A lone tryptophan, set beside a patch of phenylalanines, marked the site on the target, the bacterial probable cold shock protein A. Variants of an antibody Fv were compared at this site, each against the best design so far, the incumbent. All structures and binding outcomes described here came from computation, not experiment.

Target sequence: MAKGTVKWFNAEKGFGFIEPEDGSADVFVHYSEINGDGFRYLEEDQVVEFEVGGGAKGTQALNVRVIR

Starting Fv: VH: EVQLVQSGAEVKKPGESLKISCKGSGYTLDNIMIGWVRQMPGKGLEWMGLIVPQWDITEYSPSFQGQVTISADKSITTAYLQWSSLKASDTAMYYCARNLTLSGLDDQSWGQGTLVTVSS VL: DIVMTQTPLSSPVTLGQPASISCRSSQSLQKRSGNRYLSWLQQRPGQPPRLLIYEASKRASGVPDRFSGSGAGTDFTLKISRVEAEDVGVYYCMQNYQSFVTFGGGTKVEIK

Folding the sequences together gives this model.
Amino acid sequence: MAKGTVKWFNAEKGFGFIEPEDGSADVFVHYSEINGDGFRYLEEDQVVEFEVGGGAKGTQALNVRVIR
Amino acid sequence: EVQLVQSGAEVKKPGESLKISCKGSGYTLDNIMIGWVRQMPGKGLEWMGLIVPQWDITEYSPSFQGQVTISADKSITTAYLQWSSLKASDTAMYYCARNLTLSGLDDQSWGQGTLVTVSS
Amino acid sequence: DIVMTQTPLSSPVTLGQPASISCRSSQSLQKRSGNRYLSWLQQRPGQPPRLLIYEASKRASGVPDRFSGSGAGTDFTLKISRVEAEDVGVYYCMQNYQSFVTFGGGTKVEIK
């Protein structure tokens, strides 16, 4: 639904932020919402697709997928 | 309106423990990080670390890892900075600040500071 | 660690005259998106720091337009077009490019 660029991701602690393409506020991402094979982590400057949703722990990125 | 209110000034002796607080109001738990910043007398600002209370995530700068404990009680929207054994070199002003690591919005806010004086 | 170097360390200025503060980072603070993760803080005597400029050039709410920021990559500048008495204090650049923050050493602006 939304696109953005990974601002930073702390692979050890399993969290980071995505800078949305539309200029809206940074969106929190927890490693549990990262889709893909292997380790669930992101790298700075990756382009991702994601949904913005309210989870039990507040607003966050859901179903995050690296597209580039 | 976001406000961060810190606990009052402390005068302590070396070897004593201390826990200072930073209570927030006027914000939701979404995308919140509370950072701690030290300012030694007459010196600049130093980053100590952060907590993301919603996820119980802490991160310390290398200079402060093992030197302090950062914690939070999200039920009362309060973050804490804690020493098990104070040293005279811990004499400083300590600030909490919200969302120093974020961009895109000017939603940064600072507490008023807590002066900690450690002297024999 | 990203090192932030500010110059000058002290900037005594005559009221109504301009001031210019430089900040250099040890690595680029500009992401591929074009966003620049450099902020300027003001700390008036006896007060906590407050945000003046974010994303290198955007003024925070309530900041007068006599404050402006510019720069890209590793070189950034804060300008005060006409210094007023209330502008006395210490100014810090700050990077929030990564999860941890580093500050410049500070620049004291004072009236001479």

Numbering ran sequentially along each chain, and residues without a heavy-chain or light-chain label belong to the target. In the starting model, the heavy chain covered target Trp8, Phe15, Phe17 and Phe28, while the light chain mainly met Lys7, Glu19, Glu44 and Asp45.

## Step 1

Heavy-chain p.Gln54Asp was paired with heavy-chain p.Thr101Gly. The glutamine had rested against target Lys57 and hydrogen-bonded to its backbone, and the threonine's backbone had bonded to Lys7. With these mutations, the Fv was predicted to bind about as strongly, and the incumbent stayed. The aspartate only grazed Lys57, but new bonds from heavy-chain Asn31 to the Lys57 and Thr59 backbones may have compensated. Glycine kept the Lys7 bond, which needed no side chain.

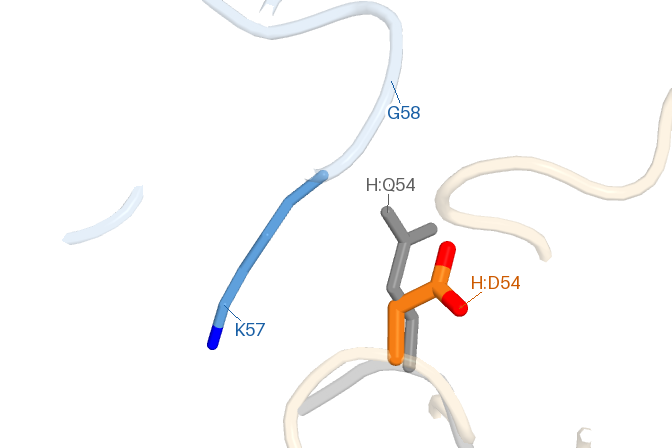
Heavy-chain p.Gln54Asp, with the old side chain in gray, the new one in orange, and target Lys57 and Gly58 in blue. Only one of the repeated predictions is pictured each time, with dashes for its possible hydrogen bonds; the text goes by what most predictions agree on, which may be fewer bonds.

## Step 2

Heavy-chain p.Asn31Tyr replaced a residue touching target Phe17 and bonded to the Phe28 backbone, while heavy-chain p.Trp55Ile replaced a ring contacting Phe28, His30, Lys57 and Gln60. The modelled interface was plausibly as stable as before, and neither mutation was kept. The tyrosine found no lasting partner, and the isoleucine lay against Phe15, Phe28 and His30. Its new nonpolar contact with Phe15 may have offset the losses.

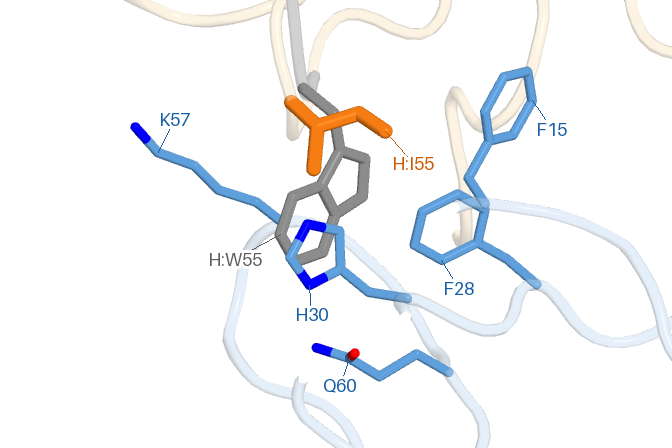
Heavy-chain p.Trp55Ile among target Phe15, Phe28, His30, Lys57 and Gln60.

## Step 3

Heavy-chain p.Gln54Asn shortened the amide bonded to the target Lys57 backbone, and light-chain p.Ser99Arg enlarged a residue touching Trp8. Next to the incumbent, this variant was predicted to bind better, and both mutations were carried forward. The asparagine retained both bond and packing at Lys57, and the arginine still met Trp8. These unchanged contacts did not explain the gain.

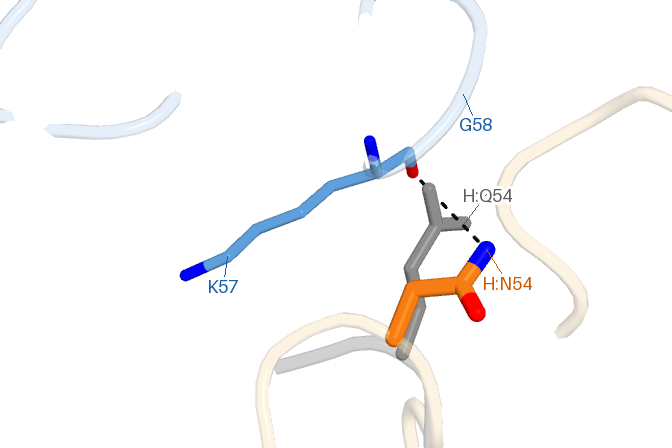
Heavy-chain p.Gln54Asn beside target Lys57 and Gly58.

## Step 4

Heavy-chain p.Leu105Gly removed a side chain resting on target Ala25, and light-chain p.Asn35Tyr replaced a hydrogen-bond partner of Glu19. So altered, the Fv was expected to bind less strongly, and the incumbent stood. Glycine had no persistent contact, and tyrosine scarcely reached Glu19. Losing either the small nonpolar contact or the amide's bond to the carboxylate could have accounted for the decline.

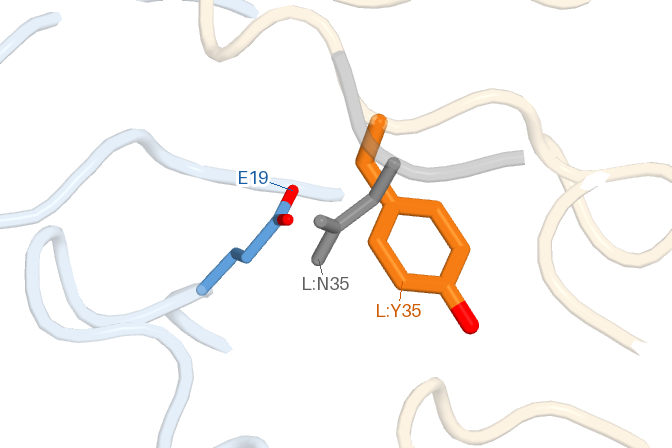
Light-chain p.Asn35Tyr with target Glu19.

## Step 5

Light-chain p.Asn96Val and p.Arg99Tyr changed residues that had, respectively, made a backbone bond to target Lys7 and leaned on Trp8. The computed interface was plausibly less stable, so both were dropped. Each contact survived, but light-chain Glu55 now sat close to target Glu19. Repulsion between these acids was a possible indirect cause.

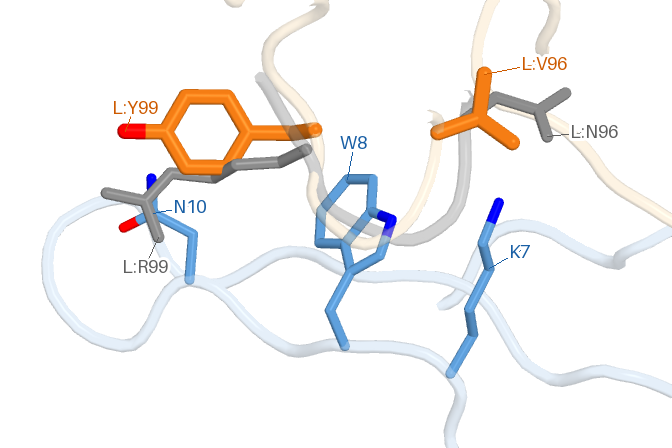
Light-chain p.Arg99Tyr and p.Asn96Val near target Lys7, Trp8 and Asn10.

## Step 6

Heavy-chain p.Glu59Tyr came with heavy-chain p.Ser103Lys. The glutamate had bonded to target Asn10 and touched Phe15, and the serine had held Asp26 through its backbone. Against the incumbent, the variant was predicted to bind worse and was set aside. Tyrosine kept only the Phe15 contact. Lysine reached Glu19 and the Ser24 backbone and stayed on Asp26, though without the backbone-to-backbone bond. Its extra reach apparently did not repay the lost hydrogen bonds.

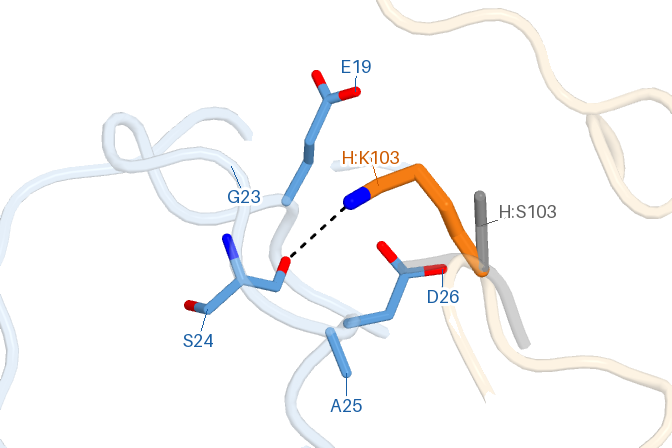
Heavy-chain p.Ser103Lys with target Glu19, Ser24, Ala25 and Asp26.

## Step 7

Heavy-chain p.Ile57Glu replaced a residue lying on target Phe15, and light-chain p.Arg99Ser restored serine where arginine had touched Trp8. With this pair, the Fv was predicted to bind more strongly, and it became the incumbent. The glutamate contacted both Phe15 and Phe28, presumably through its methylene groups, and serine remained on Trp8. The pose also shifted: heavy-chain Asp30 gained a bond to the Thr59 backbone, while heavy-chain Met33 left Phe17. The benefit may have come from this reseating as much as from either side chain.

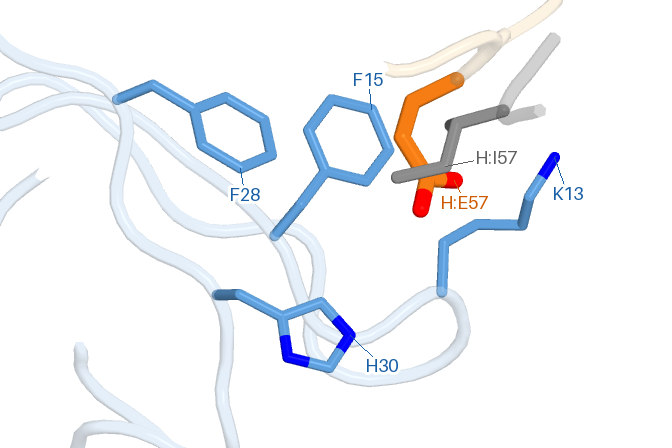
Heavy-chain p.Ile57Glu among target Lys13, Phe15, Phe28 and His30.

## Step 8

Heavy-chain p.Thr101Glu and p.Ser103Gly both fell in CDR-H3. By now the threonine bonded to target Lys7 and Trp8 and nestled against the latter, while the serine touched Glu19 and bonded to Asp26. The predicted interface was plausibly less stable, leaving the incumbent in place. Both new residues made only backbone bonds, glutamate to Lys7 and glycine to Asp26. This suggested that one or both small hydroxyl side chains were useful in the shifted pose.

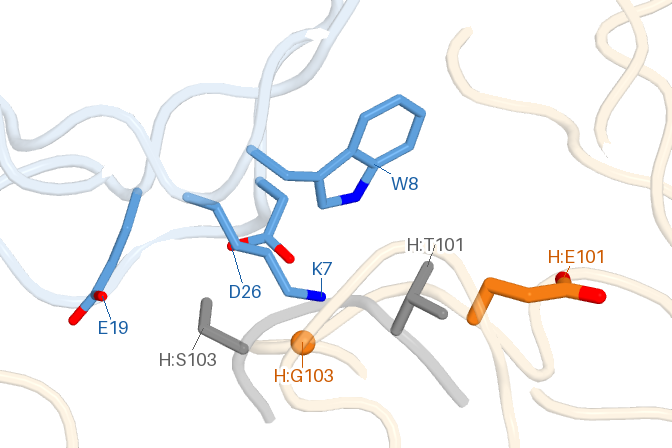
Heavy-chain p.Ser103Gly and p.Thr101Glu with target Lys7, Trp8, Glu19 and Asp26.

## Step 9

Heavy-chain p.Thr101Gly removed the same threonine from target Lys7 and Trp8, and heavy-chain p.Leu102Tyr replaced a leucine resting on Phe17. Compared with the incumbent, the variant was computed to bind worse and was not retained. Tyrosine touched Phe17 and Asp26, but glycine held only Lys7. Glycine had been tolerated in step 1, before the threonine engaged Trp8, so it may have had more to forfeit here, although the tyrosine could also have contributed.

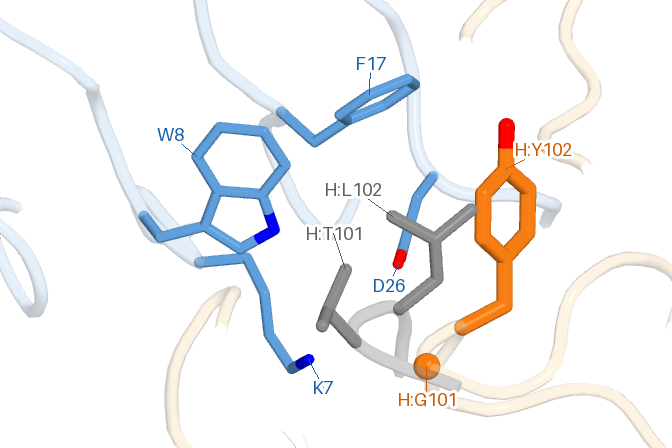
Heavy-chain p.Leu102Tyr and p.Thr101Gly near target Lys7, Trp8, Phe17 and Asp26.

## Step 10

Light-chain p.Lys31Asn was combined with light-chain p.Ser99Val. The lysine had bonded to the target Lys7 backbone and lain along Lys7 and Asp45, and the serine had touched Trp8. Carrying both, the Fv was predicted to bind far less strongly, and the pair was rejected. Valine still met Trp8, but asparagine merely brushed Thr5, Glu19 and Asp45, probably being too short to reach the Lys7 backbone. Heavy-chain Thr101 also lost its hold on Trp8.

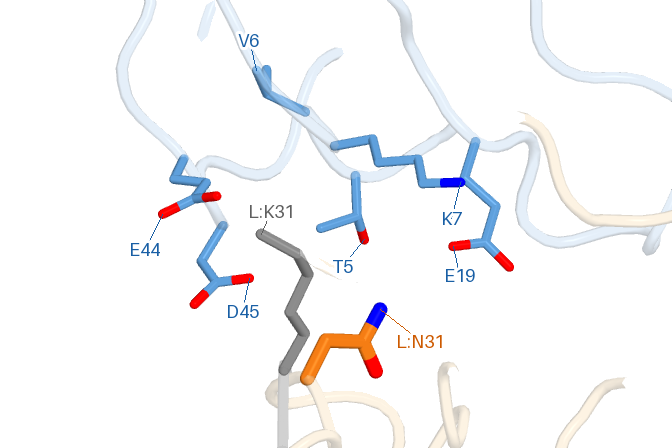
Light-chain p.Lys31Asn among target Thr5, Lys7, Glu19, Glu44 and Asp45.

## Step 11

Heavy-chain p.Asn31Tyr and p.Glu59His replaced hydrogen-bond partners of the target Phe28 backbone and Asn10, respectively. The modelled interface was plausibly much less stable, and the incumbent remained. Tyrosine spread over Ala25, Asp26, Val27 and Thr59, histidine hardly met Asn10, and both bonds disappeared. Since this tyrosine had been tolerated in step 2, the loss may have reflected the histidine, or a poorer fit for the ring in the shifted pose.

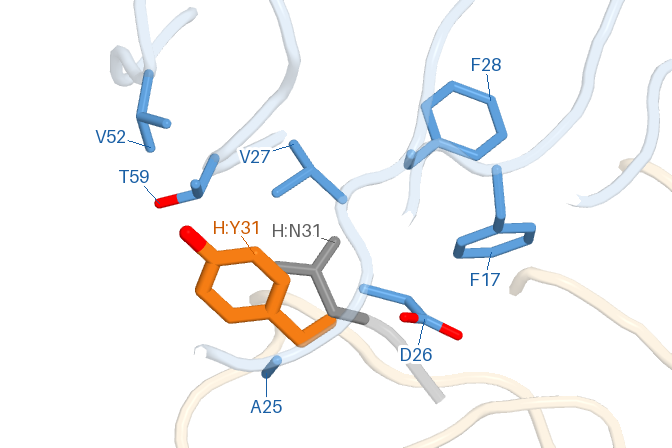
Heavy-chain p.Asn31Tyr with target Ala25, Asp26, Val27, Phe28 and Thr59.

## Step 12

Heavy-chain p.Thr101Ser took a methyl group from the residue on target Lys7 and Trp8, and light-chain p.Lys31Arg replaced the lysine along Lys7 and Asp45. Next to the incumbent, this variant was expected to bind worse, so it was discarded. Arginine kept the Lys7 backbone bond and formed salt bridges with Glu44 and Asp45, but serine lost Trp8 and light-chain Arg32 lost Asp45. Exposed salt bridges often yield little because they compete with water, and these apparently did not cover the losses.

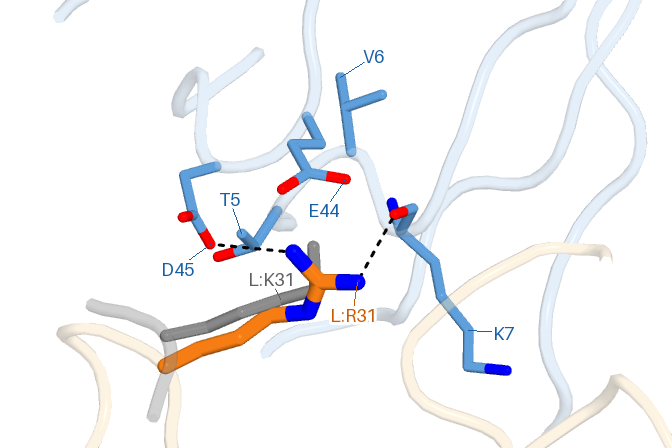
Light-chain p.Lys31Arg near target Thr5, Val6, Lys7, Glu44 and Asp45.

## Step 13

Light-chain p.Lys31Arg again replaced the lysine at target Lys7 and Asp45, now with light-chain p.Asn35Arg at the amide bonded to Glu19. With both arginines, the Fv was predicted to bind less strongly, and neither was adopted. Salt bridges formed with Glu19, Glu44 and Asp45, yet heavy-chain Thr101 came away from Trp8. The bulkier side chains may have paired their charges at the expense of the neighbouring fit.

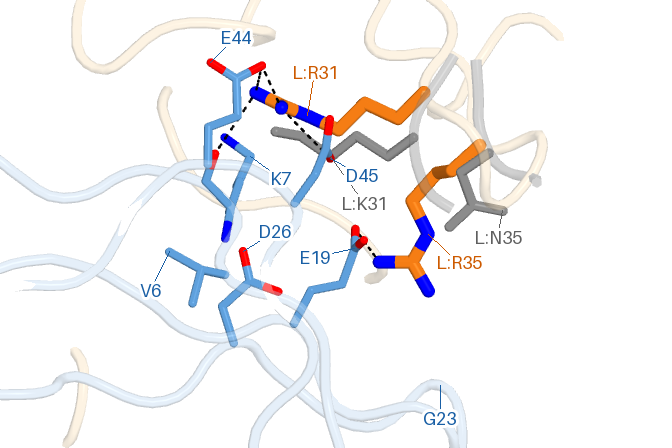
Light-chain p.Lys31Arg and p.Asn35Arg with target Lys7, Glu19, Glu44 and Asp45.

## Step 14

Heavy-chain p.Met33Leu replaced a methionine that no longer had a regular target contact, and light-chain p.Tyr97Ser removed a ring that only skimmed Lys7, Glu44 and Asp45. The computed interface was plausibly more stable, and both mutations entered the incumbent. Leucine settled against Phe17. Serine made little contact itself, but light-chain Lys31 gained a salt bridge to Glu44 and light-chain Gln98 a hydrogen bond to it. Better nonpolar packing, more room around Glu44, or both could have explained the gain.

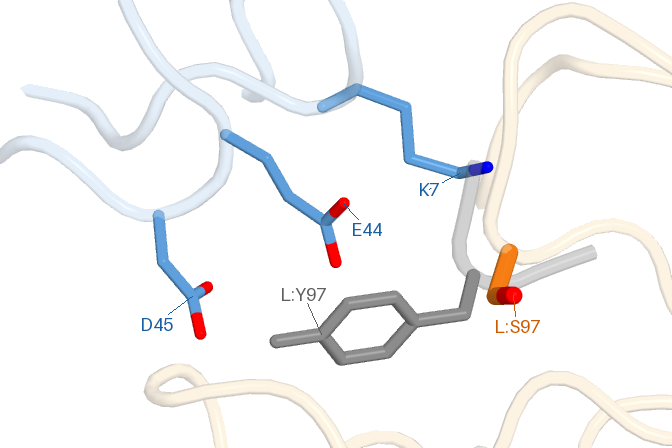
Light-chain p.Tyr97Ser beside target Lys7, Glu44 and Asp45.

## Step 15

Heavy-chain p.Glu57Tyr was joined by heavy-chain p.Ser103Gln. The glutamate had spanned target Phe15 and Phe28, and the serine had touched Lys7 and Glu19 and bonded to Asp26. Relative to the incumbent, the variant was predicted to bind far worse and was dropped. Tyrosine kept Phe15 but traded Phe28 for Asn10 and Lys13, while glutamine retained only a backbone bond to Asp26. Heavy-chain Val52 also left Phe17 and Phe28, suggesting that the added bulk disturbed packing on the aromatic patch.

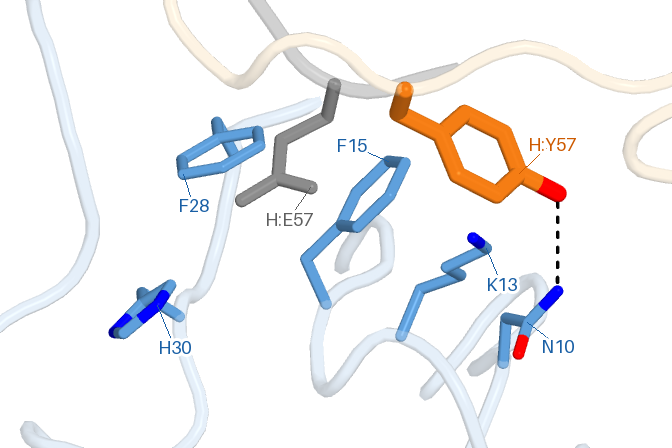
Heavy-chain p.Glu57Tyr among target Asn10, Lys13, Phe15, Phe28 and His30.

## Step 16

Heavy-chain p.Leu102Tyr changed the leucine on target Phe17 and Asp26. Light-chain p.Lys31Arg changed the lysine that bonded to the Lys7 backbone, paired with Glu44 and touched Asp45. Thus mutated, the Fv was expected to bind less strongly, and the incumbent held. Tyrosine gained no new partner, and arginine added a salt bridge to Asp45. Heavy-chain Val52 lost Phe15 and heavy-chain Thr101 its backbone bond to Trp8, so the cost probably arose at neighbouring positions.

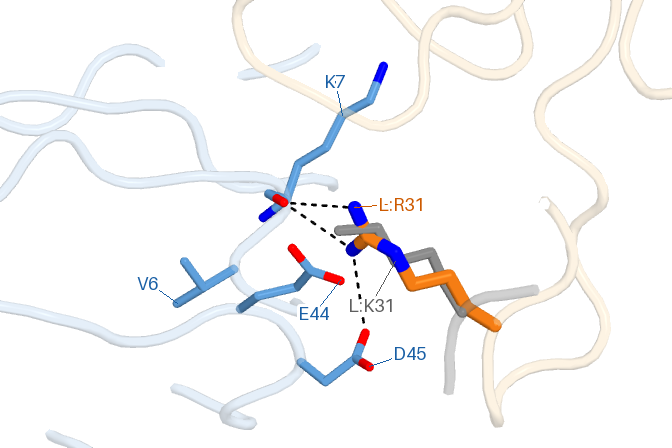
Light-chain p.Lys31Arg with target Val6, Lys7, Glu44 and Asp45.

## Step 17

Heavy-chain p.Trp55Met replaced a ring covering target Phe28 and the stretch from Lys57 to Gln60, and heavy-chain p.Leu102Phe replaced the leucine on Phe17 and Asp26. The modelled interface was plausibly less stable, and neither mutation was kept. Phenylalanine matched the leucine's partners, whereas methionine reached only Phe28 and Lys57. Reduced coverage was a likely contributor, since methionine, unlike the isoleucine of step 2, gained no Phe15 contact in return.

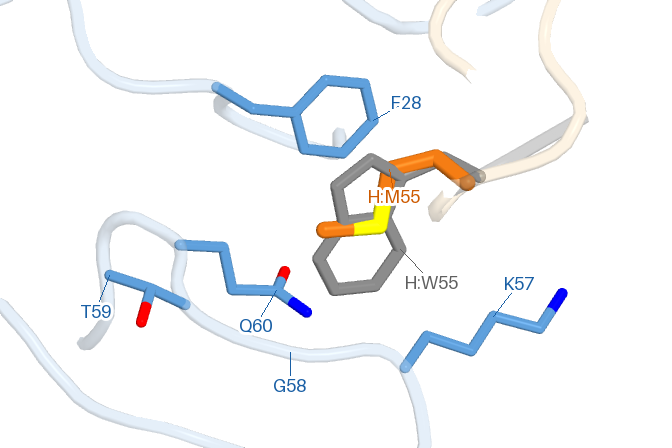
Heavy-chain p.Trp55Met against target Phe28, Lys57, Gly58, Thr59 and Gln60.

## The final design and the target's preferences

The best design overall was the variant from step 14, which was predicted to bind far better than the start and had a confidently modelled interface. It carried heavy-chain p.Met33Leu, p.Gln54Asn and p.Ile57Glu, together with light-chain p.Tyr97Ser.

Final Fv: VH: EVQLVQSGAEVKKPGESLKISCKGSGYTLDNILIGWVRQMPGKGLEWMGLIVPNWDETEYSPSFQGQVTISADKSITTAYLQWSSLKASDTAMYYCARNLTLSGLDDQSWGQGTLVTVSS VL: DIVMTQTPLSSPVTLGQPASISCRSSQSLQKRSGNRYLSWLQQRPGQPPRLLIYEASKRASGVPDRFSGSGAGTDFTLKISRVEAEDVGVYYCMQNSQSFVTFGGGTKVEIK

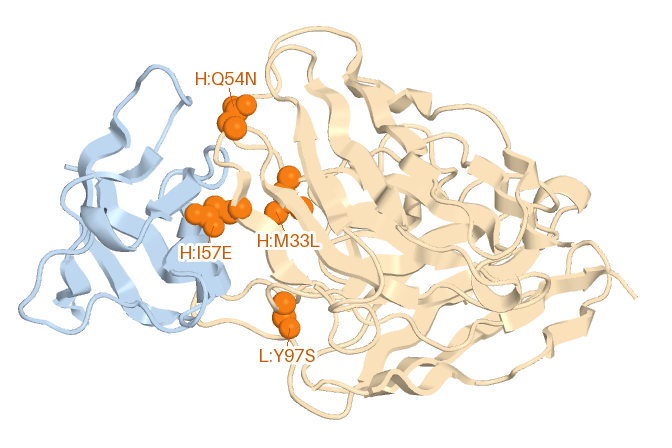
The final complex, with the target in pale blue, the Fv in pale orange and the side chains that differ from the start as orange spheres.

Because mutations came in pairs, preferences at single positions remained inferences. Over target Phe15, Phe17 and Phe28, the predictions favored moderately sized aliphatic side chains, as at heavy-chain Leu33, Val52 and Leu102, flanked by heavy-chain Glu57 and the broad ring of heavy-chain Trp55. They favored small hydroxyl residues in CDR-H3, with heavy-chain Thr101 against target Trp8 and heavy-chain Ser103 bonded to Asp26. Around the rim, they favored hydrogen-bonding side chains of suitable length: heavy-chain Asn54 for the Lys57 backbone, heavy-chain Glu59 for Asn10, light-chain Asn35 for Glu19, and light-chain Lys31 for Glu44 and the Lys7 backbone, with a small residue at light-chain position 97.

The predictions disfavored variants with aromatic rings at heavy-chain positions 57, 59 or 102, long side chains at heavy-chain position 103, or replacements for light-chain Lys31 or Asn35. Above all, they favored preserving the close fit on target Trp8 and the phenylalanines over adding bulk or salt bridges that disturbed it.